# Interface replacements in a nanobody designed against NrdH-redoxin

A loop proline is the landmark of the binding site on the target, NrdH-redoxin from Chloroflexota. The site also takes in the N-terminal segment, neighboring strands and one face of a helix.

Target sequence: MNTENQILFYGVNWCGDCKRSKQIFSEMQVPYVWYDLDKNSRAVEFVKSVNQGMRRVPTIVFPDGSMLMEPRDEVLRAKLQEFQR

Starting nanobody sequence: DVQLVESGGGLVQAGGSLRLSCAASGFTSEFDYMYWGRQAPGKGREWVSGIFLFDGVTAYASSVKGRFTISRDNAKNTLYLQMNNLKPEDTALYYCAKKAYSRGGIDYWGQGTQVTVSS

Here is the predicted structure of the unmutated complex.
């Protein structure tokens, strides 16, 4: 399915940082596509390829191709505010 | 290593159409993000549209959504931007670009192709 202008969220359900970031998306009412690294080996390959072989989560990719890796809450909020416009 | 060469720009009247092409060569990964940007005279760069090679997901700036269509050749070496219903405010130097996530997210840029829309 071709889903335009979506934010891609790579992570795992048991990760505290991922849970905090998901809560921020929910609070700001920003939709995203969830890629569970426990269930998607190609998503694991992607995350490792952008993180020098490391499974850094959360990894969040934006429609303009920019990304955040393990962002602090204030950094993520600022970035999401940019893309809500 | 990575080369991006744009073509298809030109002078067109408002309401017209142009199709931009970007021939890509060199390093390629299924995880690359390819995109078009533009820069109007006296203004900063503006992201226009992108496509994720991994799954074909496309994205568009609000100013061009519904008028521009990004696509990629099945052979995976040419990126296109179909621009319809062009407006004078679309006048800019259009750049093809690629973000290589596996290389730390470094961006590669073409030289650009000029699009000029007259009223």
């Amino acid at each position: 399915m071709n889903t335009e202008n979506q934010i891609l969220f790579y992570g795992v359900n048991w990760c505290g940082d991922c849970k905090r970031s998901k809560q921020i998306f929910s609070e700001m009412q920003v939709p995203y596509v969830w890629y569970d690294l426990d269930k998607n080996s190609r998503a694991v390959e992607f995350v490792k390829s952008v993180n020098q072989g490391m499974r850094r989560v959360p990894t969040i990719v934006f429609p303009d191709g920019s990304m955040l890796m393990e962002p602090r809450d204030e950094v993520l909020r600022a970035k999401l505010q940019e893309f809500q416009r | 290593d990575v080369q991006l060469v744009e073509s298809g720009g030109g002078l067109v009247q408002a309401g017209g159409s142009l199709r931009l092409s970007c021939a890509a060569s060199g390093f390629t990964s299924e995880f690359d993000y390819m995109y078009w940007g533009r820069q109007a005279p006296g203004k900063g760069r503006e992201w226009v549209s992108g496509i994720f090679l991994f799954d074909g997901v496309t994205a568009y700036a609000s100013s061009v959504k519904g008028r521009f269509t990004i696509s990629r050749d099945n052979a995976k070496n040419t990126l296109y931007l179909q621009m319809n219903n062009l407006k004078p405010e679309d006048t800019a130097l259009y750049y093809c670009a690629k973000k290589a996530y596996s290389r730390g997210g470094i961006d590669y840029w073409g030289q650009g192709t000029q699009v000029t829309v007259s009223s």

All structures and changes in binding described here come from computation, not experiment. Numbering is sequential along each chain and follows no antibody scheme. Each trial modifies the parent sequence, meaning the best design so far.

## Trial 1: V57T and K99Q

Binder Val57 in CDR2 grazes target Thr3, and binder Lys99 in CDR3 rests on target Gly65. With V57T and K99Q, the nanobody is a much poorer predicted binder. No reliable pose emerges, and the loss cannot be assigned to either replacement.

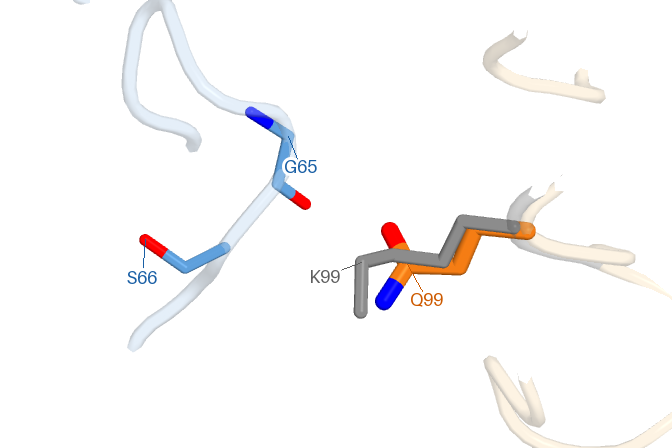
K99Q is overlaid on the parent pose near target Gly65 and Ser66, with the old side chain gray, the new one orange and target residues blue. These views use one predicted model apiece and draw its polar contacts as dashes; the text goes by what most predictions agree on, which may be fewer bonds.

## Trial 2: F31L and A59K

F31L replaces a CDR1 ring lying against target Glu45, Phe46 and Ser49, while A59K enlarges a CDR2 residue nestled against target Asn5 and Pro63. The pair is expected to reduce affinity greatly. The complex cannot be modelled with confidence. Leucine may cover the helix less well, or lysine may crowd the space around alanine's methyl group.

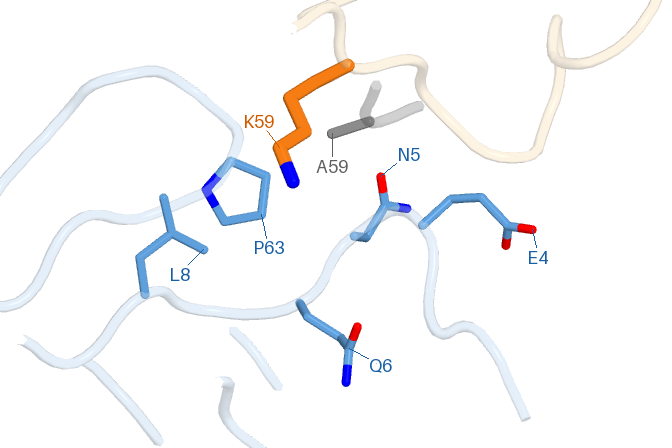
A59K is shown with target Asn5, Gln6 and Pro63.

## Trial 3: G56R and Y101R

This trial puts arginine at binder Gly56, which brushes target Asn2, and at binder Tyr101, which meets target Val50, Gly65 and Met67 and hydrogen-bonds to the Gly65 backbone. Predicted affinity is essentially unchanged, and the parent sequence stays. Arg56 finds no stable partner, and Arg101 only skims target Ser49 and Val50. The contacts do not explain why losing the tyrosine costs so little.

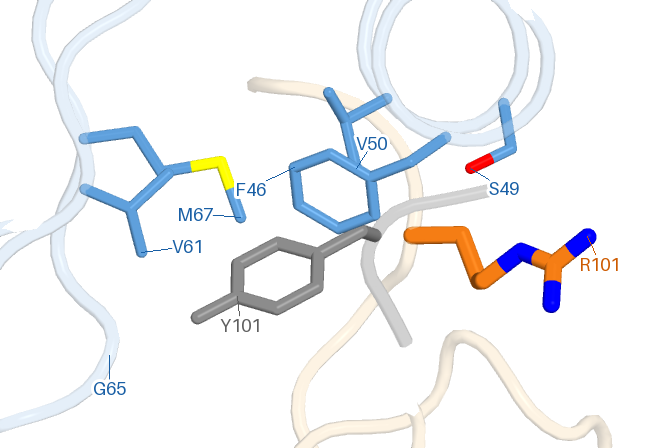
Y101R appears beside target Ser49, Val50, Gly65 and Met67.

## Trial 4: F31Q and F54Y

Both replacements face the target helix, where binder Phe31 covers Glu45, Phe46 and Ser49 and binder Phe54 leans on Arg42. The result is a far poorer predicted binder, with no dependable pose. A polar amide at position 31 may sacrifice useful nonpolar packing, although the added hydroxyl at position 54 could also interfere.

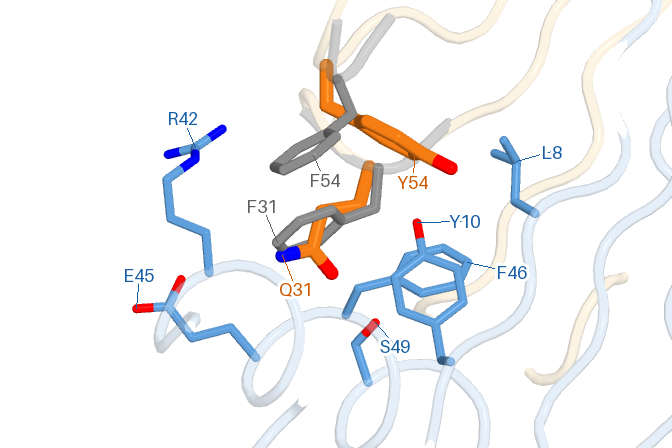
F54Y and F31Q are overlaid on the parent pose near target Tyr10, Arg42, Glu45 and Phe46.

## Trial 5: Y33K and T58R

Binder Tyr33 in CDR1 hydrogen-bonds to the backbone of target Pro63 and lies over Asp64 and Gly65. Binder Thr58 in CDR2 hydrogen-bonds to target Asn2 and, backbone to backbone, to Asn5. Y33K with T58R is expected to reduce affinity sharply. No trustworthy pose remains. Lysine cannot reproduce tyrosine's flat surface, a plausible cause that is not separated from the arginine's effect.

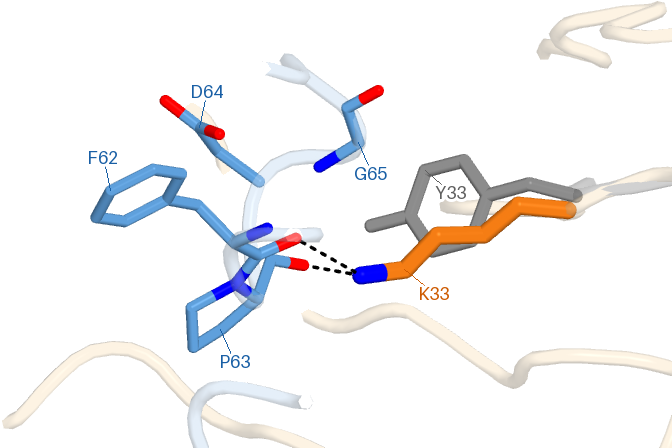
Y33K is shown with target Pro63, Asp64 and Gly65.

## Trial 6: E30Q and D55N

Two binder acids become amides: Glu30, which forms a salt bridge with target Arg42 but sits near the like-charged Glu45, and Asp55, which lightly touches target Tyr35. The variant is a comparable predicted binder and is not kept. Gln30 hydrogen-bonds to target Arg42, while Asn55 grazes target Leu8 and Tyr35. Relief of repulsion may offset the lost salt bridge.

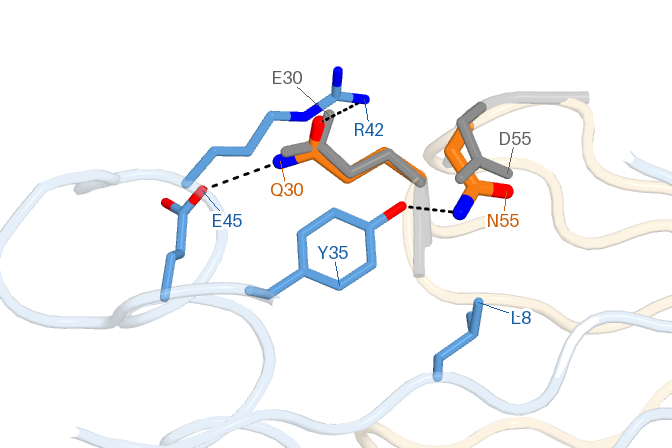
E30Q and D55N appear with target Leu8, Tyr35, Arg42 and Glu45.

## Trial 7: Y33N and S102N

Y33N shortens the binder residue spanning target Pro63 to Gly65, and S102N alters a CDR3 serine in faint contact with target Ser49. Together they make a much poorer predicted binder, whose placement is uncertain. Because the serine contributes little contact, loss of the tyrosine is the likelier cause.

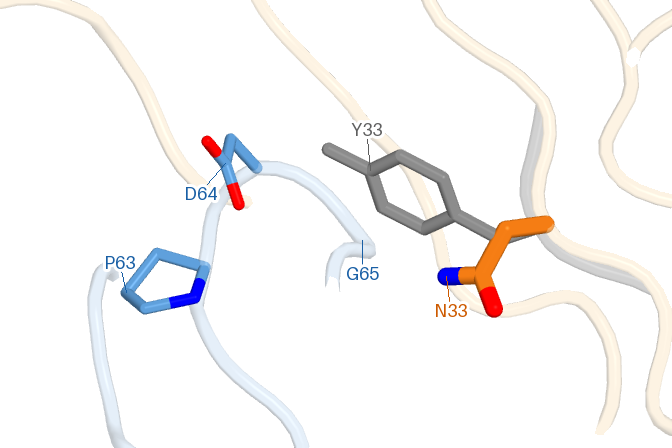
Y33N is overlaid on the parent pose beside target Pro63, Asp64 and Gly65.

## Trial 8: T58K

Binder Thr58, hydrogen-bonded to target Asn2 and the Asn5 backbone, becomes lysine. This replacement is expected to enhance affinity and enters the parent sequence. Lys58 keeps the backbone bond but loses the bond to Asn2, and binder Tyr101 loses its packing against target Gly65. These contacts do not explain the gain, though longer-range attraction to target Glu4 is conceivable.

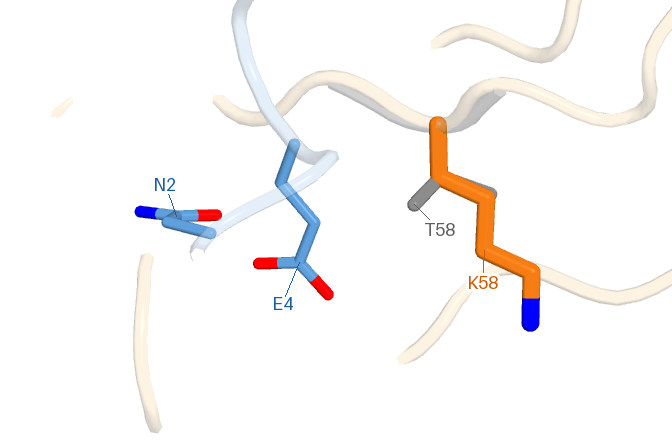
T58K is shown with target Asn2 and Glu4.

## Trial 9: A59H and K99S

Binder Ala59 sits against target Asn5 and Pro63, and binder Lys99 against target Gly65. Combining A59H with K99S is expected to reduce affinity severely, and no convincing pose is found. Histidine may be too bulky, as lysine may be in trial 2, but shortening residue 99 could also matter.

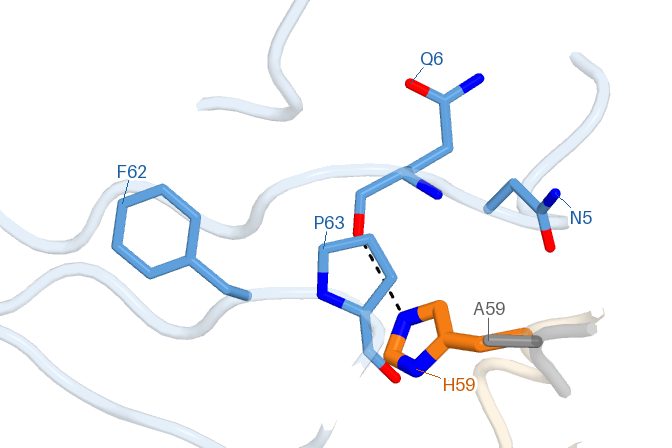
A59H appears among target Asn5, Gln6, Phe62 and Pro63.

## Trial 10: F52K

Lysine replaces binder Phe52, a CDR2 residue resting on target Val61 and Gly65. The variant is a far poorer predicted binder. Lys52 lies against target Leu8 and Val61, suggesting that a charge is shielded from water among nonpolar groups that cannot compensate for it.

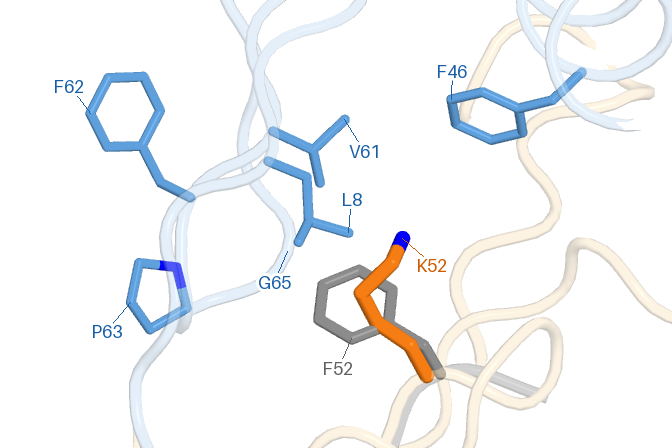
F52K is shown with target Leu8, Val61 and Gly65.

## Trial 11: F52H and D55N

F52H changes the same ring over target Val61 and Gly65, while D55N neutralizes a binder aspartate that now hydrogen-bonds to target Tyr35. This is a better predicted binder, and both replacements join the parent sequence. His52 contacts target Leu8 and hydrogen-bonds to the Phe62 backbone, and Asn55 preserves the bond to target Tyr35. Histidine can offer polarity without lysine's full charge, which may suit this spot, but neither replacement is tested alone.

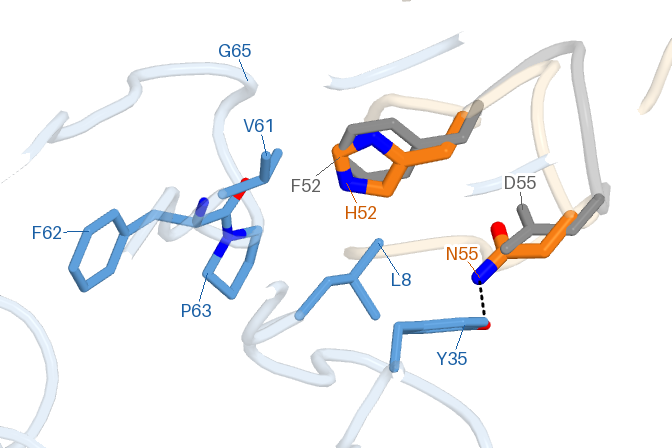
F52H and D55N appear with target Leu8, Tyr35 and Phe62.

## Trial 12: V57S and S102R

Binder Val57 makes only glancing contact with target Thr3 and Gln6, as does binder Ser102 with target Ser49. V57S with S102R leaves expected affinity about level, so the parent sequence stands. Ser57 hydrogen-bonds to target Gln6, Arg102 settles against target Ser49, and binder Phe31 reaches target Arg42. The new contacts may merely repay the cost of displacing water.

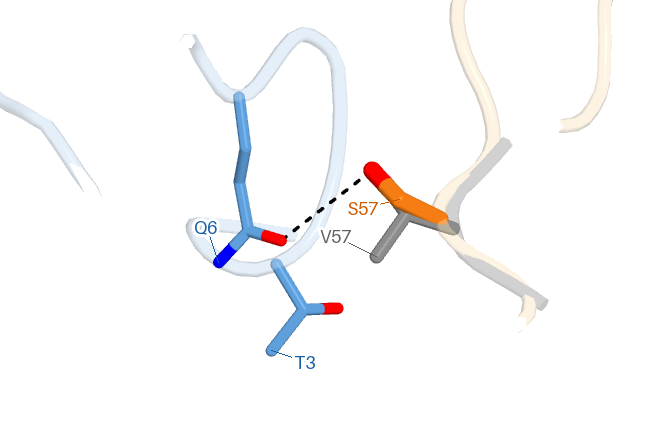
V57S is shown beside target Thr3 and Gln6.

## Trial 13: H52Q and A59S

H52Q replaces the binder histidine that meets target Leu8 and the Phe62 backbone, and A59S adds a hydroxyl beside target Asn5 and Pro63. Predicted binding hardly changes, and neither is retained. Gln52 only brushes target Leu8, Val61, Phe62 and Gly65, while Ser59 keeps alanine's contacts. The histidine's hydrogen bond thus seems dispensable, and serine appears small enough to fit.

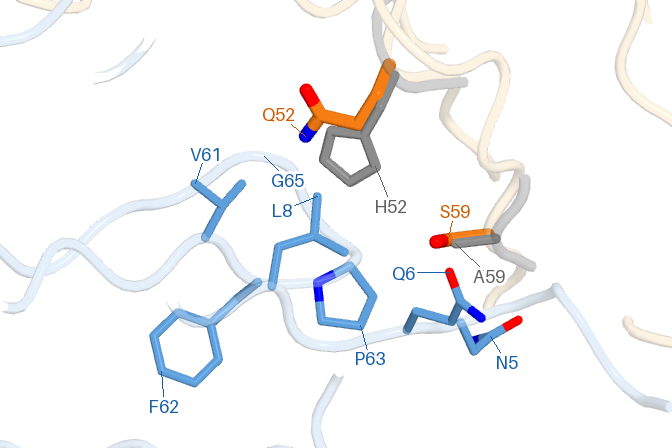
H52Q and A59S appear with target Asn5, Leu8, Phe62 and Pro63.

## Trial 14: Y33R

Arginine replaces binder Tyr33, which bonds to the backbone of target Pro63 and covers Asp64 and Gly65. This single change is expected to reduce affinity greatly. Arg33 makes the same contacts, so these alone do not explain the loss. Taken with trials 5 and 7, the result suggests that this loop prefers a rigid, uncharged ring.

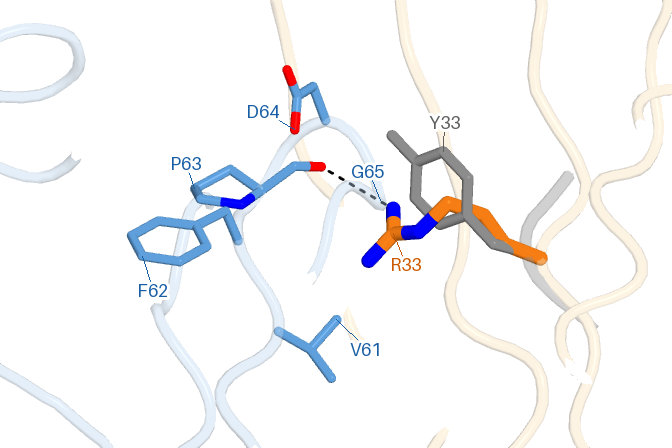
Y33R is shown against target Pro63, Asp64 and Gly65.

## Trial 15: T28I and V57Q

Binder Thr28 in CDR1 has no persistent target contact, and binder Val57 just reaches target Thr3 and Gln6. T28I with V57Q gives a better predicted binder, which becomes the parent sequence. Gln57 lies along target Gln6 and hydrogen-bonds to its backbone, while binder His52 loses its packing against target Leu8. Ile28 remains without a partner, so glutamine's reach is the likelier explanation, though unproven.

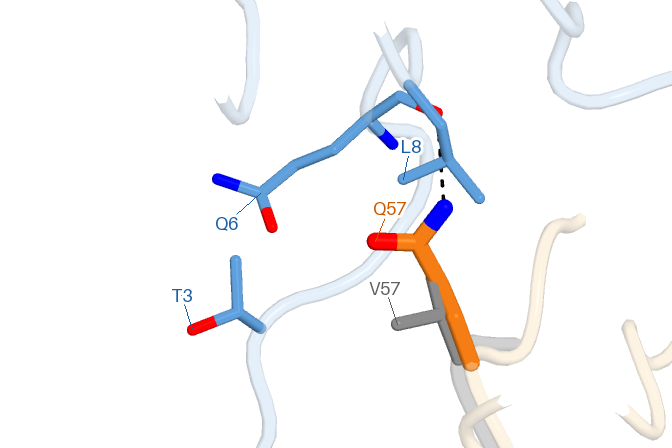
V57Q appears with target Thr3, Gln6 and Leu8.

## Trial 16: N55M and Q57N

N55M removes the binder amide bonded to target Tyr35, and Q57N shortens the residue bonded to the backbone of target Gln6. The variant is a poorer predicted binder. Met55 touches Tyr35 without a hydrogen bond, and Asn57 contacts target Leu8 and bonds to Gln6, though no longer to its backbone. Binder Phe54 also loses its packing against target Tyr10 and Tyr35 and its backbone bond to Arg42, suggesting a shift in CDR2.

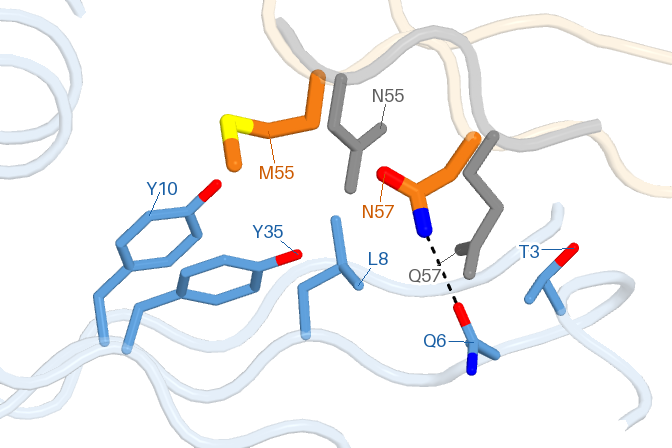
Q57N and N55M are shown with target Gln6, Leu8, Tyr10 and Tyr35.

## Trial 17: A59W

Tryptophan replaces binder Ala59 against target Asn5 and Pro63. The replacement is expected to reduce affinity markedly and ranks far below the parent sequence. Trp59 keeps both contacts, adds target Leu8 and Phe62, and bonds to the Gln6 backbone. Binder His52 and Gln57 also gain packing, but His52 loses its bond to target Phe62, Gln57 its packing against target Gln6, and binder Phe54 its contact with target Tyr35. The large ring probably displaces its neighbors.

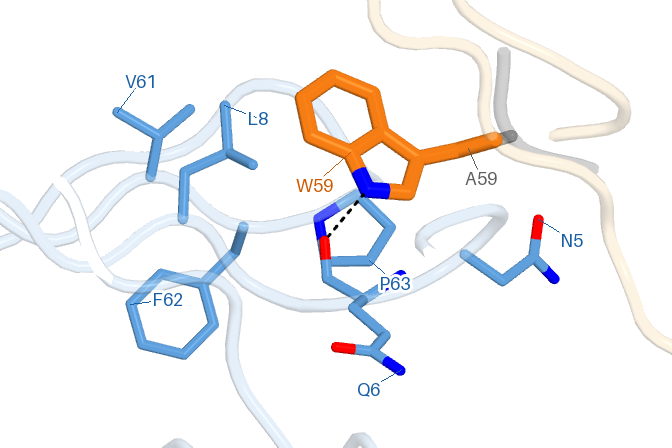
A59W appears among target Asn5, Gln6, Leu8, Phe62 and Pro63.

## The resulting design and the target's preferences

The best design is that of trial 15, carrying T28I, F52H, D55N, V57Q and T58K. It is a far better predicted binder than the starting nanobody, and its interface is modelled with confidence.

Final sequence: DVQLVESGGGLVQAGGSLRLSCAASGFISEFDYMYWGRQAPGKGREWVSGIHLFNGQKAYASSVKGRFTISRDNAKNTLYLQMNNLKPEDTALYYCAKKAYSRGGIDYWGQGTQVTVSS

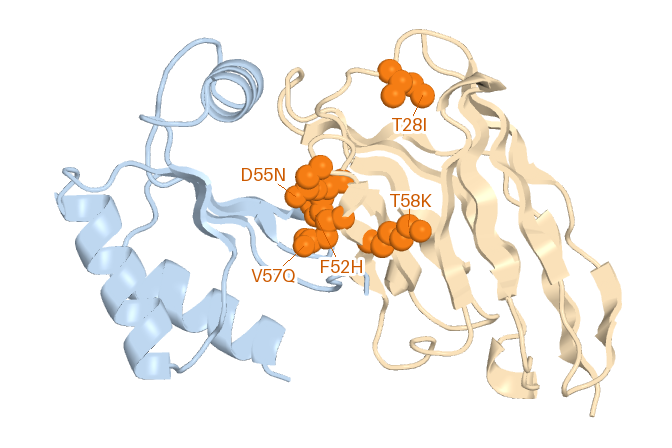
The final complex shows the target in pale blue and the binder in pale orange, with side chains that differ from the start as orange spheres.

The predictions favor aromatic binder residues over the target's proline loop and helix. Tyr33 on the loop has the clearest support, and framework Trp47 lies against the same loop, untested. Phe31 and Phe54 cover the helix and seem worth keeping, as does Lys99 against target Gly65, although all three are changed only in paired replacements. Binder Glu30 and Tyr101 appear more tolerant.

In CDR2, the predictions favor neutral polar side chains at positions 52, 55 and 57: histidine or glutamine near target Phe62, asparagine at target Tyr35, and glutamine reaching the backbone of target Gln6. They also favor lysine at position 58, whose backbone pairs with target Asn5, and a small residue, alanine or serine, at 59. They disfavor bulk at 59, lysine at 52 and loss of the ring at 33, even when the replacement preserves or adds contacts.